# Side-chain changes in a minibinder against a halobacterial output domain

The target was a halobacterial output domain-containing protein from Natrialbaceae, possibly a single domain of it.

Target sequence: MEPEPRLNATAGSSSPTSVHHDFSGSQTASLAVIETVAAVSRMDPIELPPLYDVINPDALNTLFEPHERRTDSELRIEFSYNGFDIVVREGPEVVVRLED

Starting minibinder sequence: SRFWIFPEKTESGRVVLRVEDENGNTYIIDMEKFSLKEAIEVLSELIGLPGKKYVVITEEEFEELLKAGRYIEVEVEPN

Modelled complex:
């Protein structure tokens, strides 16, 4: 089964400003970041710079481990990767900002 | 490396630790999900700060800053 990336543009914008990817289930946060950025960049994930150059992927995964499902958690990590501004937040979801 | 640490309460009433670094990265950790020690440990791993050797903020400092609505600036050497 392929994950289906959803391109959710902000209403009223003249161009898409971000891509949102929900990664519930068995996908880890680090993998969700890599796959979303690869899709947005139209690159194979193997061609991206290593995620560990900008953030520790194991620590990111630990932070977003599913534990007791909490709908109003305030967990959010923002960083730059492959020239994009990335947000990882509870949902859980990855947001890749496309605006330069 | 320089960091800004903001213990704060959101409009919904949740207590969070918000940390900003020199590169504009932002880390928001829900203090109802993590103890302060756990939050510091995870942040240390995320951004390469030394683990327990460098306690960035104590629980007393956290509470004082939270009550006052203030933040601290911390300089930490990455290793």
């Amino acid at each position: 089964m392929e994950p289906e990336p959803r391109l959710n543009a902000t209403a009223g914008s003249s161009s898409p400003t971000s891509v949102h990817h929900d990664f519930s289930g068995s996908q880890t946060a680090s993998l969700a970041v890599i796959e979303t950025v690869a899709a947005v960049s139209r690159m194979d994930p193997i061609e991206l710079p290593p995620l560990y150059d900008v953030i520790n992927p194991d620590a990111l995964n630990t932070l977003f481990e599913p534990h007791e499902r909490r709908t109003d958690s305030e967990l959010r990590i923002e960083f730059s990767y492959n020239g994009f501004d990335i947000v990882v937040r509870e949902g859980p979801e990855v947001v890749v900002r496309l605006e330069d | 490396s320089r960091f800004w640490i903001f213990p704060e309460k959101t409009e919904s009433g949740r207590v969070v630790l918000r940390v900003e670094d020199e590169n504009g990265n932002t880390y928001i950790i829900d203090m109802e999900k993590f103890s302060l020690k756990e939050a510091i440990e995870v942040l240390s791993e995320l951004i390469g700060l030394p683990g327990k050797k460098y306690v960035v903020i104590t629980e007393e400092e956290f509470e004082e800053l939270l009550k006052a609505g203030r933040y601290i600036e911390v300089e930490v050497e990455p290793n």

All structures and binding outcomes here were predicted by computation, and none was checked by measurement.

1. The modeled complex suggested that S12N, E32K and L46I together loosened binding compared with the starting sequence. The binder's L46, on its first helix, had nestled against target I55, A59 and L60 and shared a backbone hydrogen bond with N56. In the binder's loops, S12 had only grazed target E74, and E32 had no lasting contact. The variant could not be placed reliably on the target. L46I seemed the likeliest cause, but the three effects could not be separated.

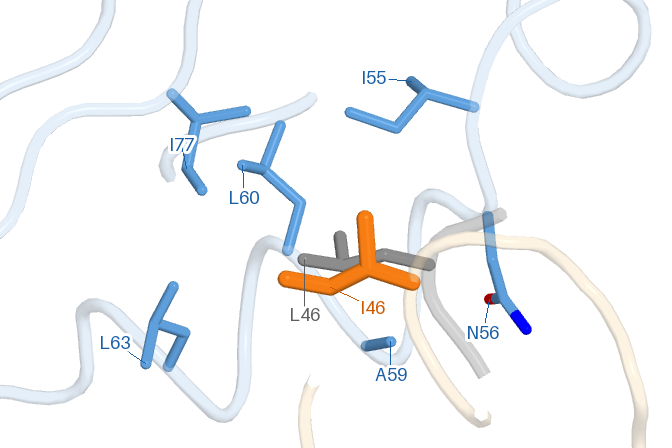
L46I beside target I55, N56, A59 and L60, with the old side chain in gray, the new one in orange and target residues in blue. Each close-up shows one of several predicted models, with close polar atoms joined by dashes; some don't hold up in repeat predictions, and the text doesn't count them.

2. The D30E variant was predicted to be a weaker binder than the parent sequence, which was still the starting design. On the binder's third strand, D30 had rested against target S73 and E74 and hydrogen-bonded to the E74 backbone. Glutamate kept the charge but added a methylene group, and no dependable binding pose emerged. The hydrogen bond may have needed aspartate's shorter reach.

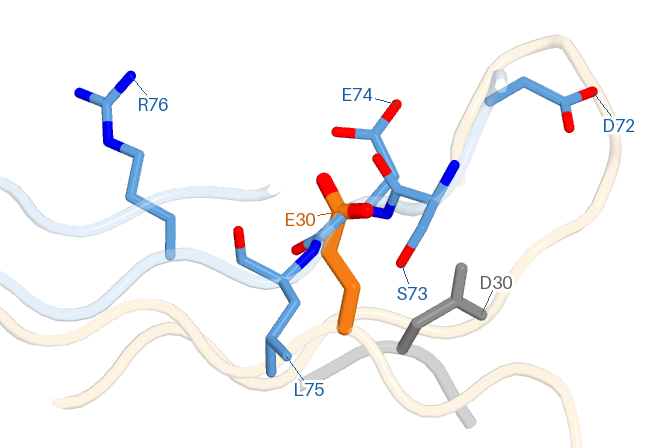
D30E, laid onto the earlier design's pose, near target S73, E74 and L75.

3. With K33R in place, predicted binding rose. The lysine, in a binder loop, had formed a salt bridge with target E90. Arginine instead hydrogen-bonded to the backbone of target L63 and to H67, and also leaned against that histidine. Its flat guanidinium group, rich in hydrogen-bond donors, apparently more than made up for the lost salt bridge. K33R entered the parent sequence.

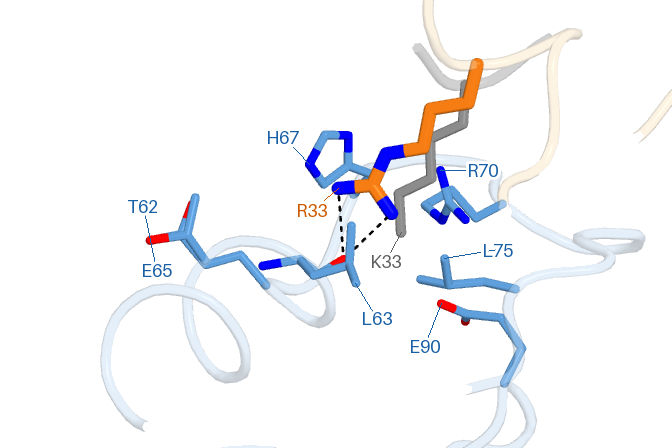
K33R with target L63, H67 and E90.

4. Relative to the parent sequence, L46W was expected to bind far worse. The binder's leucine had fitted among target I55, A59, L60 and I77 while its backbone bonded to N56. With tryptophan there, the model found no convincing complex. The indole ring was probably too bulky for this hydrophobic patch, and the change was dropped.

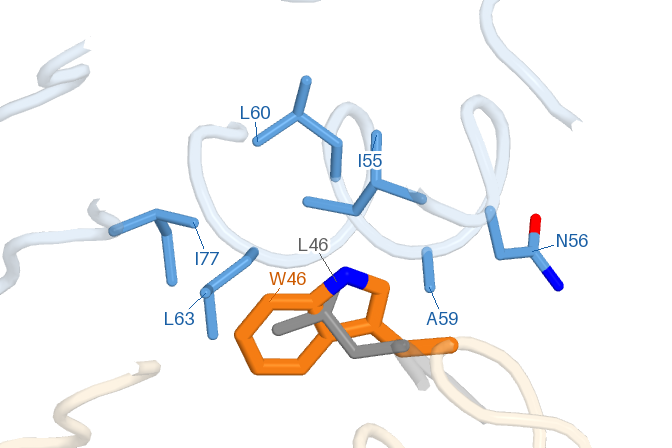
L46W among target I55, A59, L60 and I77.

5. The next variant combined I29A, D30E and L46H, and the computed verdict was a large loss. In the parent sequence, binder I29 on the third strand had touched target L63, D30 had bonded to the backbone of target E74, and L46 had occupied the hydrophobic patch. The variant had no trustworthy pose. Alanine removed nonpolar surface, histidine brought in a polar ring, and D30E had already fared poorly alone, so any of them could have contributed.

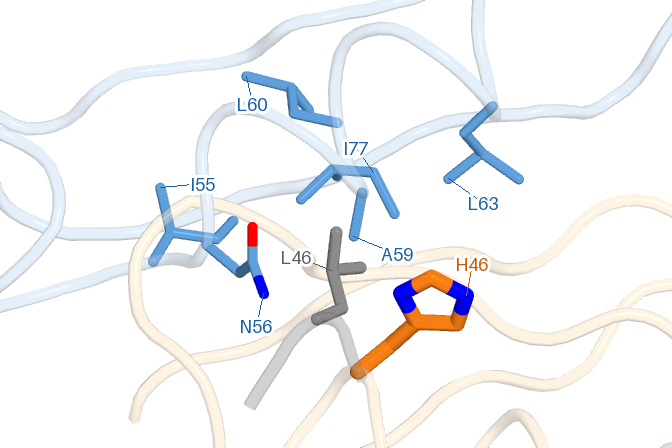
L46H, laid onto the earlier design's pose, with target I55, A59, L60 and I77.

6. The predicted binding call for R33Y was a gain. The binder's arginine had engaged target L63 and H67, whereas tyrosine lay against R70 and S73 and hydrogen-bonded to D72, all in a target loop. A broad ring tipped with a hydroxyl plausibly suited this polar loop by offering both a packing surface and a hydrogen-bonding group. Y33 was carried forward.

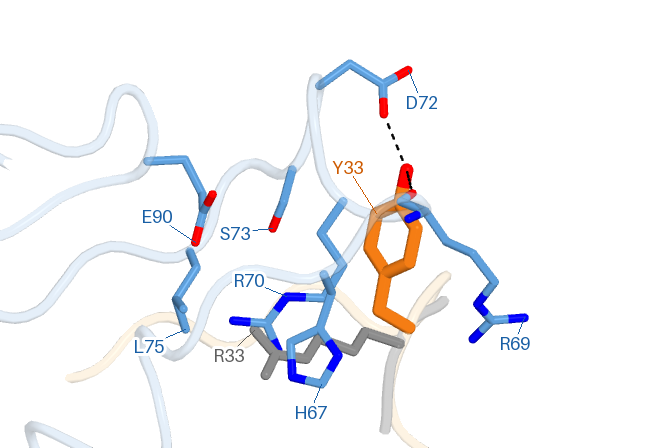
R33Y with target H67, R70, D72 and S73.

7. The modeled complex suggested that V42I left binding about where the parent sequence had it. Valine and isoleucine at this position on the binder's first helix both sat against target L63. There seemed to be room for the extra carbon, but it reached no new partner, and V42 stayed.

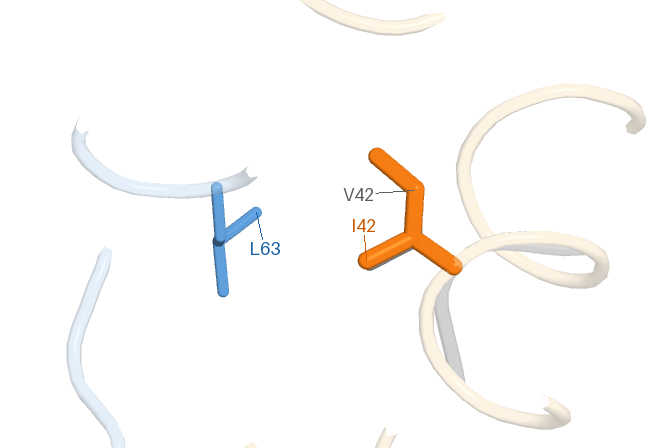
V42I next to target L63.

8. The L46Y variant was predicted to be a much weaker binder than the parent sequence. Leucine's fit against target I55, A59 and L60, with its backbone bond to N56, gave way to an uncertain pose. Tyrosine had helped in the binder's loop, but here its large ring and polar hydroxyl likely matched the compact, nonpolar site poorly.

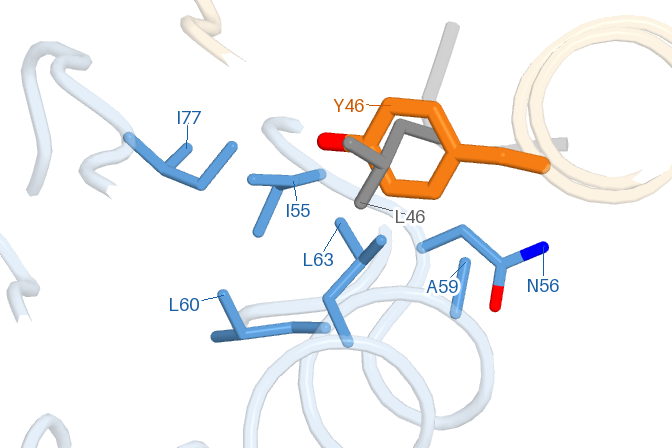
L46Y facing target I55, N56, A59 and L60.

9. With I29Q, E45R and L46I in place, computed binding fell sharply. In this parent sequence, binder I29 had only brushed target L75. On the binder's helix, E45 and L46 had both bonded to target N56 through their backbones, and L46 had covered the hydrophobic patch. No reliable complex was obtained, so the loss could not be assigned to one change. Altering two neighboring helix residues may have unsettled that side of the interface.

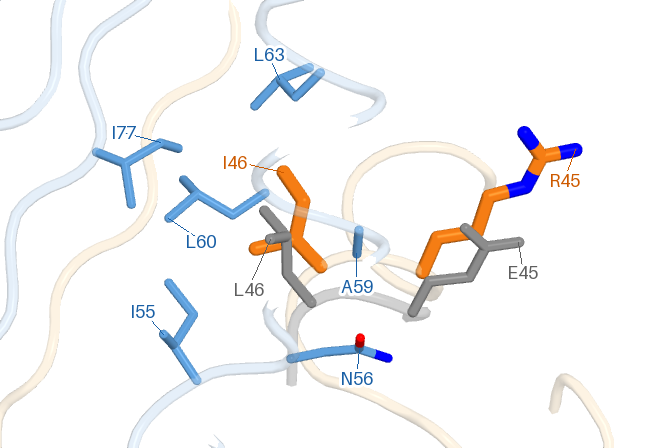
L46I and E45R near target I55, N56, A59 and L60.

10. Relative to the parent sequence, the combination of S12K, F34Y and L49I was expected to bind better. All three lay in binder loops. S12 had hydrogen-bonded to target E74, while K12 only skimmed it. F34 had contacted target L63 and R70, while Y34 kept just L63. Neither leucine nor isoleucine at binder position 49 had a steady partner. These contacts did not explain the gain, although lysine's positive charge near the acidic E74 might have helped. All three changes joined the parent sequence.

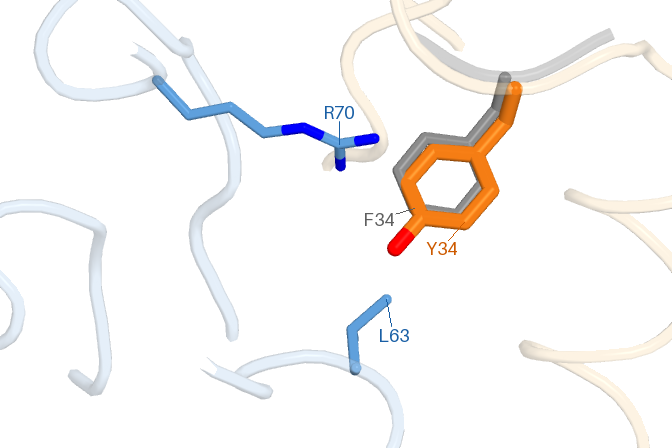
F34Y with target L63 and R70.

11. For I28T, the computed verdict was roughly neutral. Both residues, on the binder's third strand, lay against target R76 and made a backbone-to-backbone hydrogen bond with it. Elsewhere, binder T10 gained a hydrogen bond to target E74 and binder N25 gained one to the backbone of target S80, while binder T26 lost its packing against target E78. Threonine, beta-branched like isoleucine, probably supported the strand pairing equally well. The parent sequence kept I28.

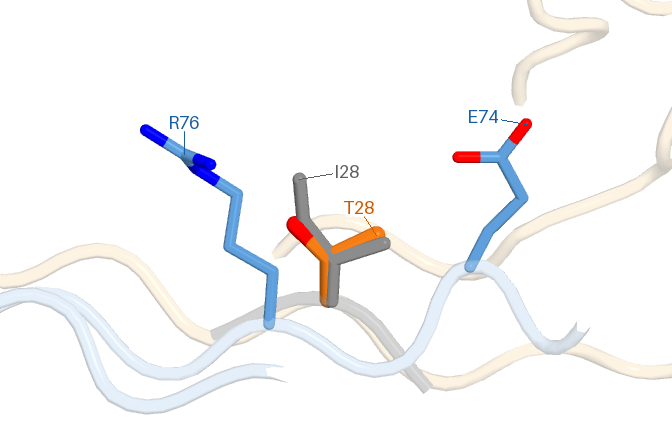
I28T alongside target E74 and R76.

12. The predicted binding call for the binder changes Y33R, I47M and R70K was a large loss. Tyrosine's packing against target R70 and S73 and its hydrogen bond to D72 were replaced by glancing arginine contacts with target H67, R69 and S73. Binder Y34 also lost touch with target L63, although binder D30 picked up target S73. The binder's own positions 47 and 70 made no stable contact before or after, which pointed toward Y33R without isolating it.

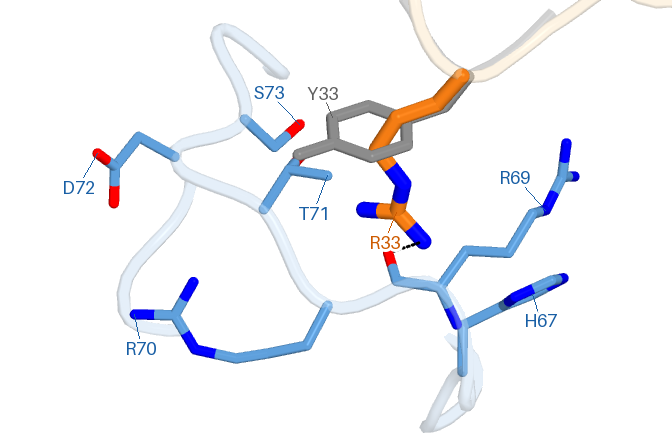
Y33R with target H67, R69, R70, D72 and S73.

13. The modeled complex suggested that Y33R alone greatly loosened binding versus the parent sequence. Arginine merely grazed target H67 and R70, giving up tyrosine's hold on the loop without recovering the hydrogen bonds it had made in variant 3. A new bond from binder N25 to the backbone of target S80 did not compensate. This change was therefore enough for a large predicted loss without the other two in variant 12.

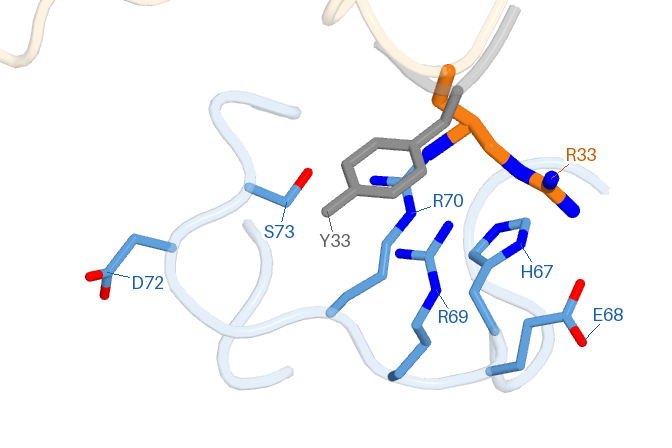
Y33R near target H67, R70, D72 and S73.

14. The L46E variant was predicted to be a far weaker binder than the parent sequence. The binder's leucine had covered target I55, A59 and L60, and with glutamate no credible pose remained. Burying a carboxylate against nonpolar side chains would strip away its water with little in return, which was a likely reason for the loss.

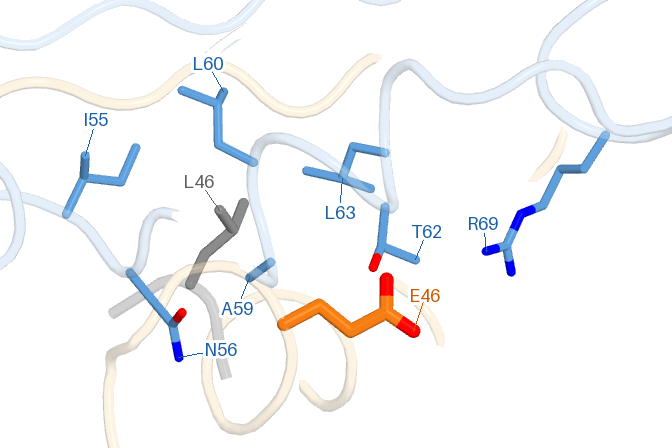
L46E with target I55, N56, A59 and L60.

15. With I40H in place, predicted binding stayed about level. This position on the binder's first helix made no persistent target contact with either side chain, which probably explained its tolerance of such different chemistry. Binder Y34 gained packing and a hydrogen bond with target R70, to no clear benefit, and I40 was retained.

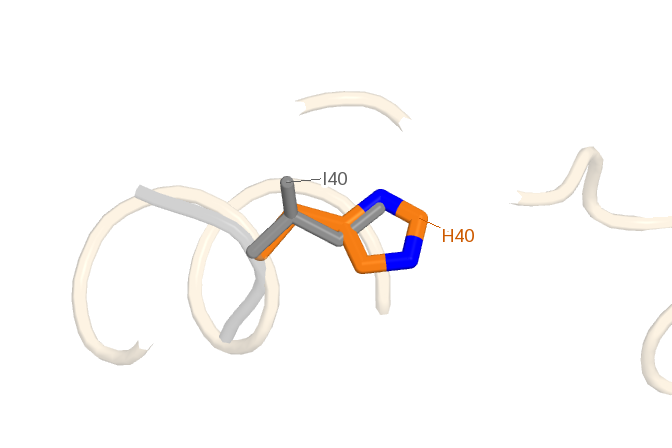
I40H, with no target residue close enough to be drawn.

16. Relative to the parent sequence, K12E was expected to bind far worse. The lysine in this binder loop had made only marginal contact with target E74, but glutamate put a negative charge close to that acidic side chain. Repulsion was the likely cause, suggesting that even a residue at the rim of the interface could matter through its charge. K12 stayed.

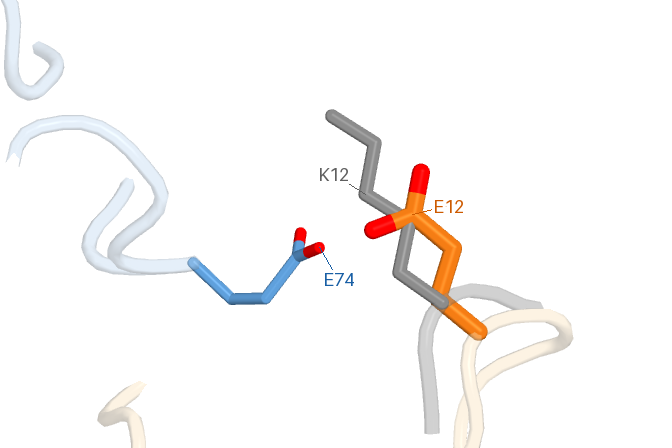
K12E near target E74.

The best design overall was variant 10, which differed from the start by S12K, K33Y, F34Y and L49I. It was predicted to bind far better than the starting sequence, and its interface was modeled with confidence.

Final sequence: SRFWIFPEKTEKGRVVLRVEDENGNTYIIDMEYYSLKEAIEVLSELIGIPGKKYVVITEEEFEELLKAGRYIEVEVEPN

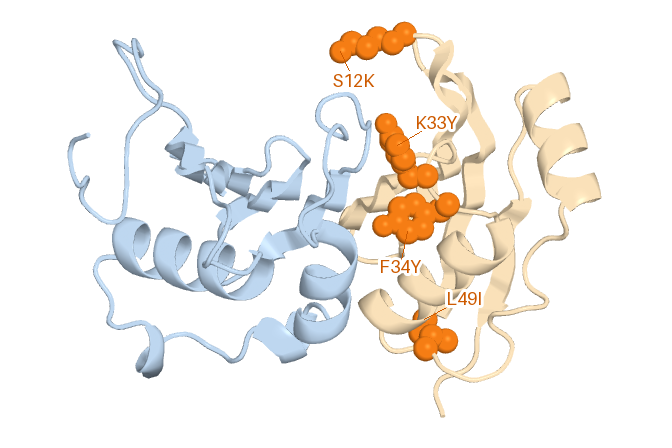
The whole final complex, with the target in pale blue, the binder in pale orange and the side chains that differ from the start as orange spheres.

The predictions favored a binder whose third strand paired with a target strand, through backbone bonds from binder T26 and I28 to target E78 and R76. Binder N25 and Y27 added packing against target F79 and I77, and position 28 accepted either isoleucine or threonine. At binder position 30, aspartate was preferred over the longer glutamate beside the backbone of target E74. Binder T10, R14 and V16 also gathered around E74, with R14 forming a salt bridge to target D72, though these three were never varied.

On the nonpolar side of the site, the models favored leucine at binder position 46, against target I55, A59 and L60. Large aromatics and glutamate there each caused a large predicted loss, while isoleucine and histidine appeared only in losing combinations. Binder I29, Y34 and V42 supplied hydrophobic surface for target L63, with isoleucine serving about as well at 42.

Facing the target's loop, the predictions favored tyrosine at binder position 33, where it could both pack and hydrogen-bond, over arginine, which in turn was preferred to lysine. They argued against giving up that tyrosine, and against a negative charge at binder position 12, where lysine fared far better than glutamate beside target E74.